# Nanobody variants against the cyclase DnrD

The target was the bacterial aklanonic acid methyl ester cyclase DnrD: MLKLLFLLRIAMSPEQNKAIALKFYEIFDQQDTEKGRELISADIIAQGLDVVPVEGIDAVMAYGAMMFSAFPDGRHVLGEVIAEGDKVFTRGTFSGTHQGELMGMPASGKSVNFSVVHIDRIVDGKVVEHWGQGDTLTMMKQLGIIFFPGPKLILRMLRRFVLG

The starting nanobody, numbered sequentially along its chain, was: EVQLVESGGGLVQAGGSLRLSCAASGFTVSTNYMGWYRQAPGKQRVVVASITSDGRTFYPDSVKGRFTISRDNAKNTVYLQMNSLKPEDTAVYYCAKKSSMGTEGFHWGQGTQVTVSS

Predicted starting complex, target first:
Amino acid sequence: MLKLLFLLRIAMSPEQNKAIALKFYEIFDQQDTEKGRELISADIIAQGLDVVPVEGIDAVMAYGAMMFSAFPDGRHVLGEVIAEGDKVFTRGTFSGTHQGELMGMPASGKSVNFSVVHIDRIVDGKVVEHWGQGDTLTMMKQLGIIFFPGPKLILRMLRRFVLG
Amino acid sequence: EVQLVESGGGLVQAGGSLRLSCAASGFTVSTNYMGWYRQAPGKQRVVVASITSDGRTFYPDSVKGRFTISRDNAKNTVYLQMNSLKPEDTAVYYCAKKSSMGTEGFHWGQGTQVTVSS
């Protein structure tokens, strides 16, 4: 009896972690800073949002505010959610319309819809670590950004045409 | 329950004007992102006007200067004033509220048809 009840409590812990991770993305999608402070550790470490890790809840929420200023209709659609231990993997898409300034670029009205994956670590009902990656190449193409080779690569490409 | 009811669509001559209304219930329009979207046959639904909770507006170049979004907080209603209408503005127009998350990321109205004849 007690061993079965203990096992049932362990089985429900992954479901609690999934719910917390999904609520985290809801908070970001709605820019609900009050609820964000309730669900996110003050000392959160977030990777993949910037070149270097973003540290602290204020910095994470500010990064979210910058993103949703550019995509105020932006939202996550997370179709796959897997929990193991204190970590939750999520996979899906982010979509929105470029309706505000983004990194100095004025609003273009172009739509984005690109794949995203995340790993979130949950401790005592709070998000303490976030790792995220998106298909940023697809996003940048959707925004009309054109990529050119650097000088060294151009020279290698030109040598290929000349020397065969 | 969130409900959005569009009205004011119809047939209009090119160069004419229409005012669309979106009566909202189940939430407060002034504290939410609200958008007008349109969908022409065979095309994707695209934003044509939006207003954020803090009052910032957006219009794509195709309608900028011709369309104006506004809200009446007392009536809990969002409007789209459409001036200098062109045949390419012909579409079903939808009012939208940003929702929480998931595949139902927006609450949509039923849509109102706008037809601009040349």

Every structure and outcome here reflects a computed view of the interface, not a laboratory measurement.

(1) The first change, p.Arg56Leu, replaced a CDR2 arginine that only grazed target Ser69. The model indicated impaired binding relative to the starting design, which remained the current lead. The mutant could not be placed reliably, and so faint an original contact did little to explain the loss.

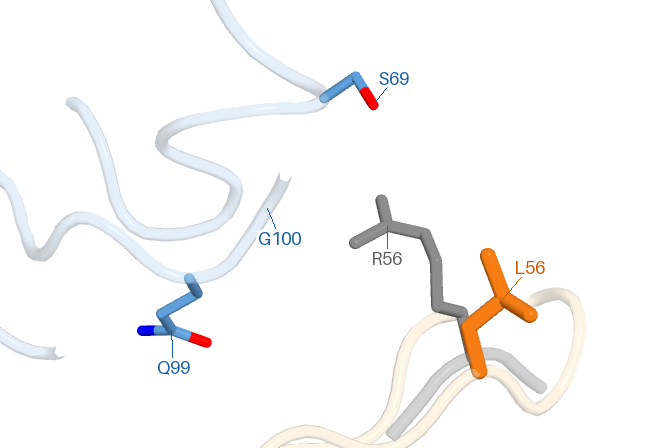
The p.Arg56Leu change overlaid on the starting pose, with the old side chain gray, the new one orange, and target Ser69, Gln99 and Gly100 blue. The close-ups each come from a single predicted structure, whose polar contacts are dashed; the text counts only contacts that most of the models share.

(2) In CDR3, p.Ser100Tyr replaced a serine that lay against target Glu26 and hydrogen-bonded to it. The mutant was predicted to bind about as strongly as the current lead and was not kept. The tyrosine rested on target Asp29 and Gln30 instead, perhaps trading one modest interaction for another.

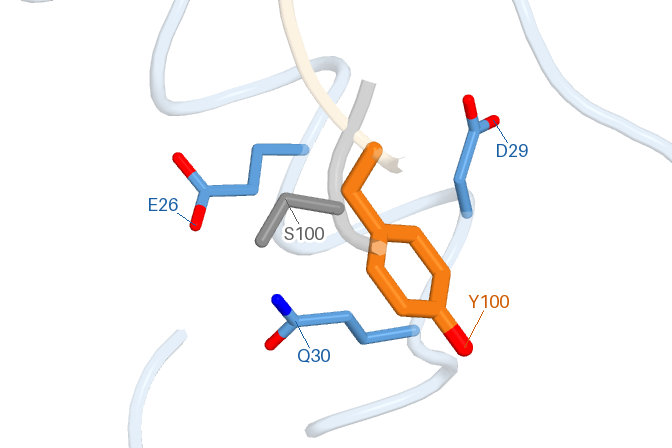
The p.Ser100Tyr change beside target Glu26, Asp29 and Gln30.

(3) The change p.Lys98Gln removed a CDR3 lysine that contacted target Asp73 and hydrogen-bonded to the target backbone at Asp29, Pro72 and Gly74. Predicted affinity diminished versus the current lead. No dependable pose emerged. Shorter and uncharged, glutamine probably could not replace an ammonium group held among backbone carbonyls beside an aspartate.

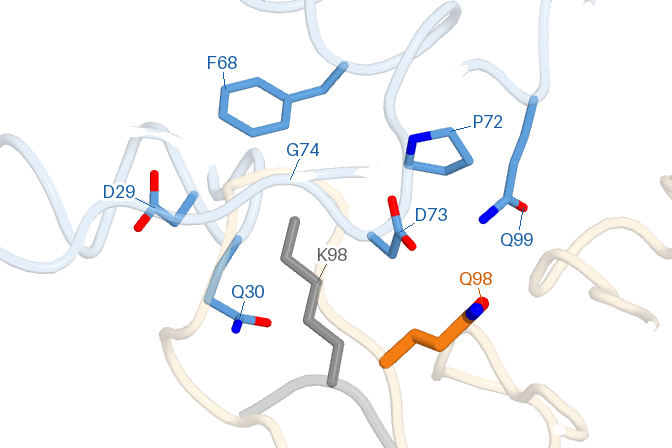
Overlay of p.Lys98Gln near target Asp29, Pro72, Asp73 and Gly74.

(4) This mutant combined p.Ser100Gly and p.Met101Ser in CDR3, where the serine had bonded to target Glu26 and the methionine had no steady partner. Modelled binding deteriorated relative to the current lead. The binding geometry was uncertain. Smaller residues may have loosened the loop, although their effects could not be separated.

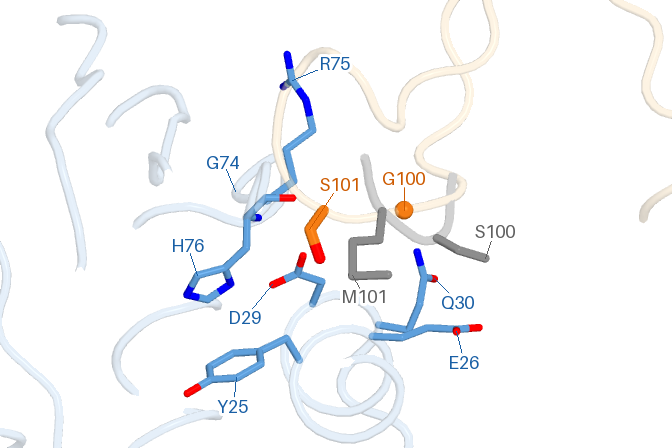
Overlay of p.Ser100Gly and p.Met101Ser near target Glu26, Asp29 and Gln30.

(5) In CDR1, p.Tyr33Arg replaced a tyrosine that lay against target Pro72, Asp73 and Gln99 and hydrogen-bonded to that glutamine. Predicted affinity fell below that of the current lead, with no convincing placement. Arginine can donate hydrogen bonds, but its flexible chain was presumably a poor substitute for an aromatic face against proline.

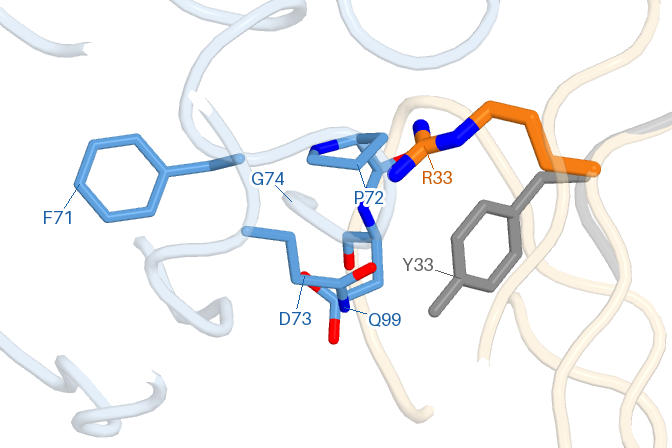
Overlay of p.Tyr33Arg near target Pro72, Asp73 and Gln99.

(6) With p.Tyr33Ala, the same side chain over target Pro72, Asp73 and Gln99 became a methyl group. The computed verdict was a weaker binder than the current lead. Again the pose was unresolved. Since both a long and a short replacement fared worse, loss of the tyrosine's ring and hydroxyl was the simplest explanation.

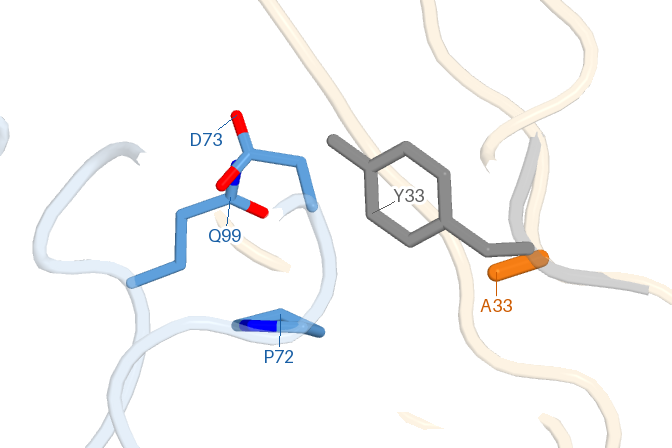
Overlay of p.Tyr33Ala near target Pro72, Asp73 and Gln99.

(7) The CDR3 changes p.Gly102Val and p.Phe106Leu came together. The glycine had brushed target Arg75 and Val77, while the phenylalanine leaned on target Asp73 and Arg75. The model indicated improved binding, and this mutant became the current lead. Binder Val102 nestled against target Leu22, Tyr25 and Glu26 and made a main-chain hydrogen bond with the backbone of target Leu78, while binder Leu106 kept the Arg75 contact. Covering this partly hydrophobic patch plausibly helped, but neither change was tested alone.

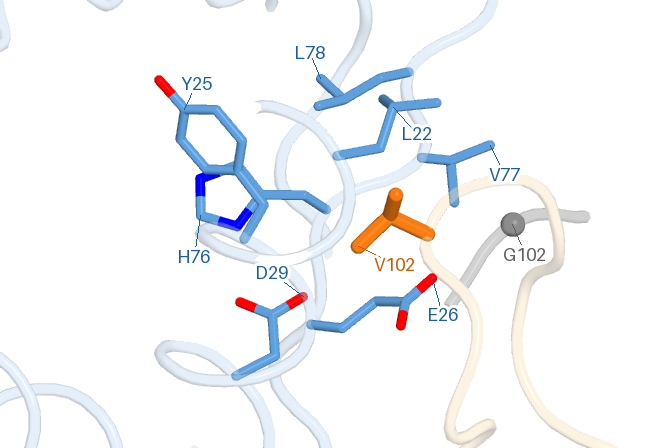
The p.Gly102Val change among target Leu22, Tyr25, Glu26 and Leu78.

(8) Next, p.Met101Pro was paired with the reversion p.Leu106Phe. The methionine had skimmed target Glu26, and the leucine had rested on target Arg75. The mutant was predicted to bind far less strongly than the current lead and had no reliable pose. Proline restricts the backbone and may have distorted the loop beside binder Val102, though the returning phenylalanine could also have contributed.

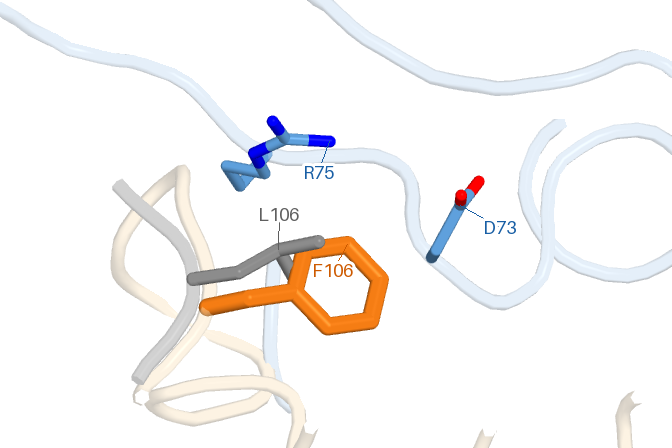
Overlay of p.Leu106Phe near target Asp73 and Arg75.

(9) The changes p.Tyr33Arg and p.Ser50Arg, in CDR1 and CDR2, replaced residues that both hydrogen-bonded to target Gln99; the tyrosine also covered target Pro72 and Asp73. Computed affinity was greatly diminished versus the current lead. New contacts could not be assigned. The tyrosine change had already been unfavorable alone, and another arginine nearby probably added crowding and charge repulsion.

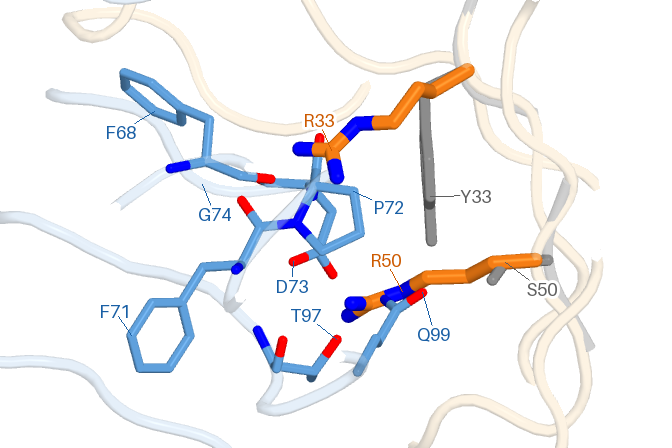
Overlay of p.Tyr33Arg and p.Ser50Arg near target Pro72, Asp73 and Gln99.

(10) This mutant carried p.Thr52Lys, at a CDR2 contact with target Pro72, and p.Val102Asp, at the CDR3 contact with target Leu22, Tyr25, Glu26 and Leu78. Modelled binding deteriorated sharply from the current lead, leaving no trustworthy pose. Both changes brought charge to apolar contacts, and the aspartate may also have been repelled by target Glu26. Either could have caused the loss.

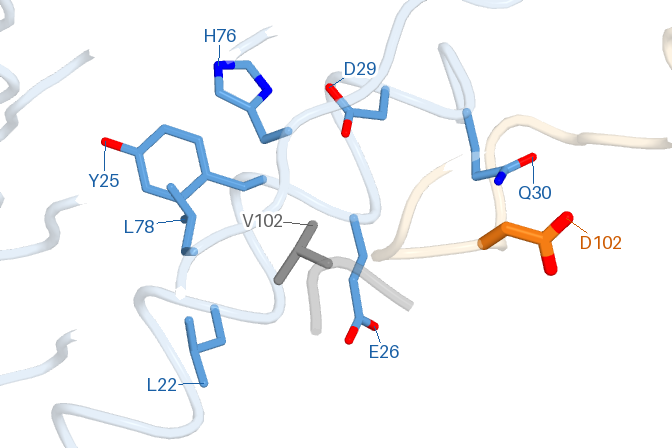
Overlay of p.Val102Asp near target Leu22, Tyr25, Glu26 and Leu78.

(11) Here p.Met101Ser was made alone, at a CDR3 position in only marginal contact with target Glu26. Predicted affinity went down against the current lead. The serine was just as marginal, but binder Tyr33 no longer lay against target Gln99, and binder Arg56 lost a hydrogen bond to the backbone of target Ser69. The effect therefore seemed indirect, perhaps a shift in how the nanobody sat.

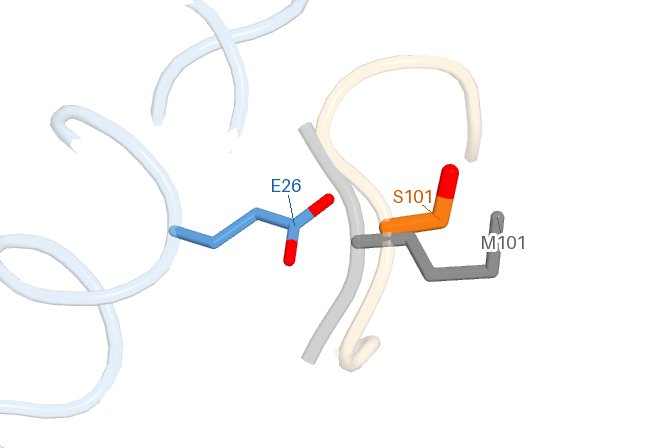
The p.Met101Ser change beside target Glu26.

(12) In CDR2, p.Thr52Ile replaced the threonine resting on target Pro72. The computed verdict was an improved binder, which became the current lead. Isoleucine kept the proline contact, binder Phe58 gained contacts with target Ser69 and Pro72, and binder Arg56 hydrogen-bonded to the side chain of Ser69 instead of its backbone. Binder Tyr33, however, lost its hold on target Gln99. A larger, wholly apolar side chain probably suited the proline ring better.

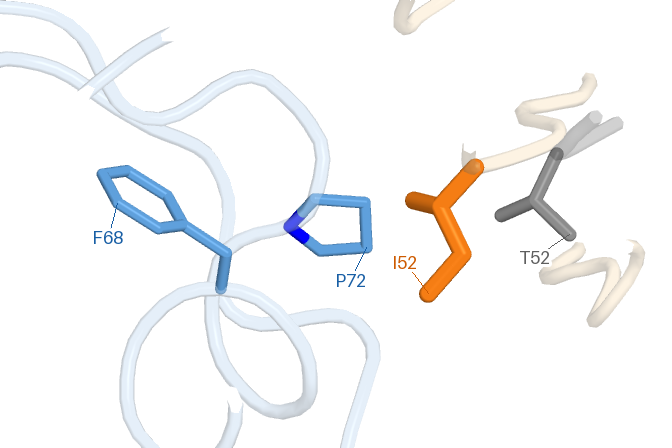
The p.Thr52Ile change beside target Phe68 and Pro72.

(13) The changes p.Lys98Arg and p.Glu104Met both fell in CDR3. The lysine had bonded to the target backbone at Asp29, Pro72 and Gly74, with further contacts to target Gln30, Asp73 and Arg75; the glutamate scarcely reached target His76 and Val77. The model indicated severely impaired binding relative to the current lead, without a settled pose. Arginine kept the charge, but its broad guanidinium group may not have fitted the lysine's niche. A cost from the methionine could not be excluded.

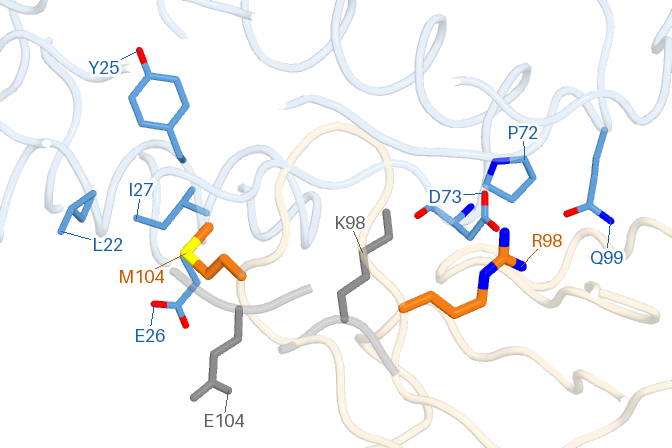
Overlay of p.Lys98Arg and p.Glu104Met near target Tyr25, Glu26, Pro72 and Asp73.

(14) This mutant joined p.Val102Asp to p.Leu106Phe, altering the valine against target Leu22, Tyr25, Glu26 and Leu78 and the leucine against target Arg75. It was predicted to bind much more weakly than the current lead, and its placement was uncertain. As in mutant 10, a carboxylate on a partly hydrophobic, acidic patch was a likely liability, but again it was not isolated.

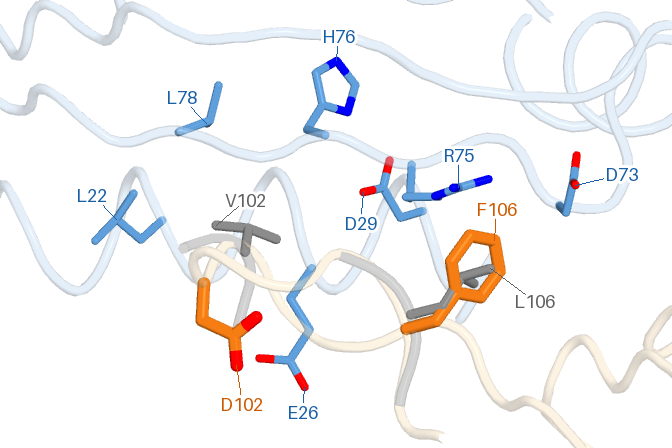
Overlay of p.Val102Asp and p.Leu106Phe near target Leu22, Glu26, Asp73 and Arg75.

(15) The same valine, facing target Leu22, Tyr25 and Glu26, underwent p.Val102Ile, together with p.Gly105Ala at a glycine that lightly touched target Arg75 and Val77. Predicted affinity was greatly diminished versus the current lead. No credible pose was obtained. Each change added only one carbon, suggesting either a tight fit or a loop shape that needed glycine.

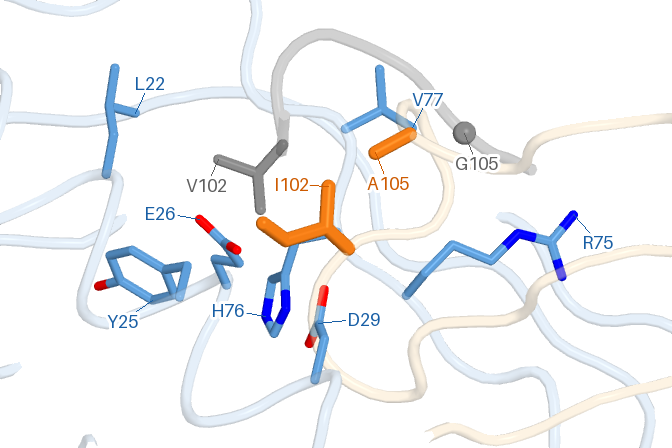
Overlay of p.Val102Ile and p.Gly105Ala near target Leu22, Tyr25, Arg75 and Val77.

(16) The change p.Ser99Gln lengthened a CDR3 residue that just reached target Gln30. Modelled binding deteriorated steeply from the current lead. With no reliable placement, the contacts offered little explanation, though a larger side chain might have disturbed the loop next to binder Lys98.

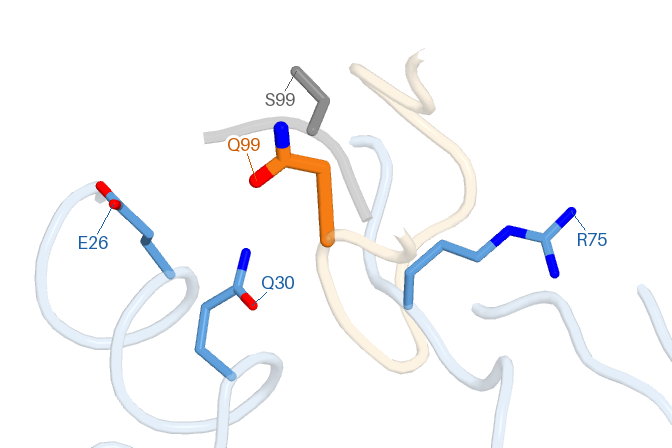
Overlay of p.Ser99Gln near target Glu26, Gln30 and Arg75.

(17) Here p.Phe58Trp in CDR2 accompanied p.Met101Ser in CDR3. The phenylalanine had contacted target Ser69, Pro72, Gln99 and Gly100, while the methionine had no persistent partner. Predicted affinity went up, and both changes passed into the current lead. The tryptophan lay across target Gln99, Ala107 and Gly109, and the serine grazed target Glu26. Binder Tyr33 regained its hydrogen bond to target Gln99 and binder Val102 reached target His76, although the bonds from binder Arg56 to target Ser69 and from the binder Lys98 backbone to target Gln30 disappeared. Because p.Met101Ser alone had hurt an earlier lead, the broader indole ring was the likelier source of the gain, but it was never tested separately.

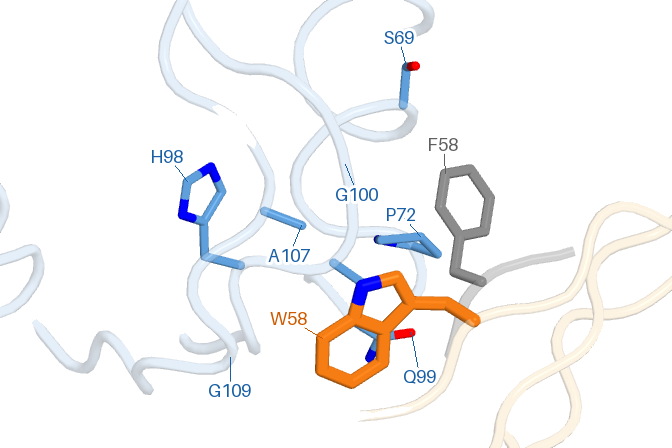
The p.Phe58Trp change beside target Gln99, Ala107 and Gly109.

(18) In CDR3, p.Val102Ile was combined with p.Leu106Gln. The valine had fitted against target Leu22, Tyr25, Glu26, His76 and Leu78, and the leucine against target Arg75. The computed verdict was a far weaker binder than the current lead. Isoleucine kept the backbone bond to target Leu78, but its close packing was limited to Leu22 and His76. The glutamine hardly engaged target Arg75, and the backbone of binder Ser99 lost its hydrogen bond to target Gln30. Poorer fit at either changed position could have been responsible.

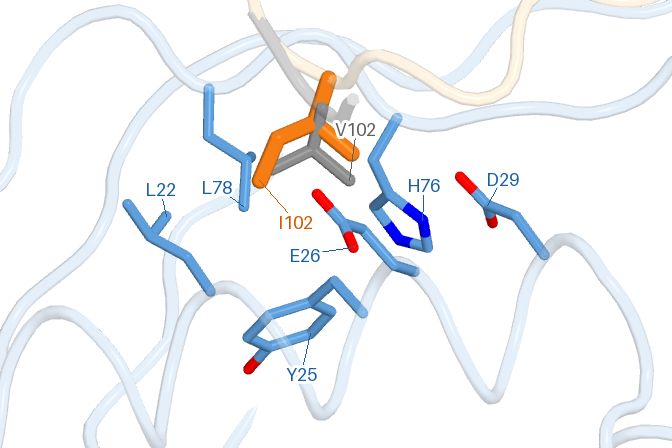
The p.Val102Ile change among target Leu22, Tyr25, Glu26, His76 and Leu78.

The best design overall was mutant 17, carrying p.Thr52Ile, p.Phe58Trp, p.Met101Ser, p.Gly102Val and p.Phe106Leu. It was predicted to bind far better than the starting nanobody, with moderate confidence in the modelled interface.

Its sequence was: EVQLVESGGGLVQAGGSLRLSCAASGFTVSTNYMGWYRQAPGKQRVVVASIISDGRTWYPDSVKGRFTISRDNAKNTVYLQMNSLKPEDTAVYYCAKKSSSVTEGLHWGQGTQVTVSS

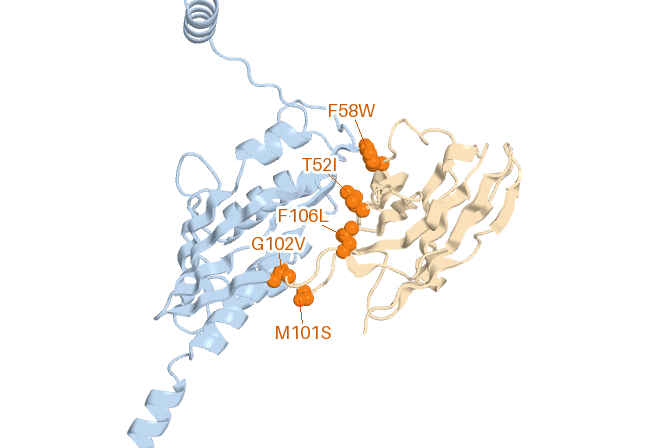
The whole final complex, with the target pale blue, the binder pale orange and the side chains that differ from the start as orange spheres.

Taken together, the predictions favored a binder built around the target's Pro72 to Gly74 loop. That meant lysine at binder position 98 for the backbone carbonyls, tyrosine at 33 to cover target Pro72 and Asp73, and an apolar isoleucine at 52 against the proline. On the flanks, the preferred combination had valine at 102 on the patch around target Leu22, Tyr25 and Leu78, leucine at 106 along target Arg75, and tryptophan at 58 over target Gln99, Ala107 and Gly109, although these preferences came from paired changes. Binder Tyr37 and Ser50 supplied hydrogen bonds to target Asp73 and Gln99, respectively, and binder Val47 met target Thr97, but none was varied alone.

The predictions argued against replacing binder Tyr33 or Lys98, and against leucine at 56 or glutamine at 99. Less directly, they disfavored charge at binder positions 50, 52 and 102, proline at 101, and even isoleucine in place of Val102. Close fit appeared to matter more than bulk in CDR3, and residues with little target contact were not necessarily free to vary.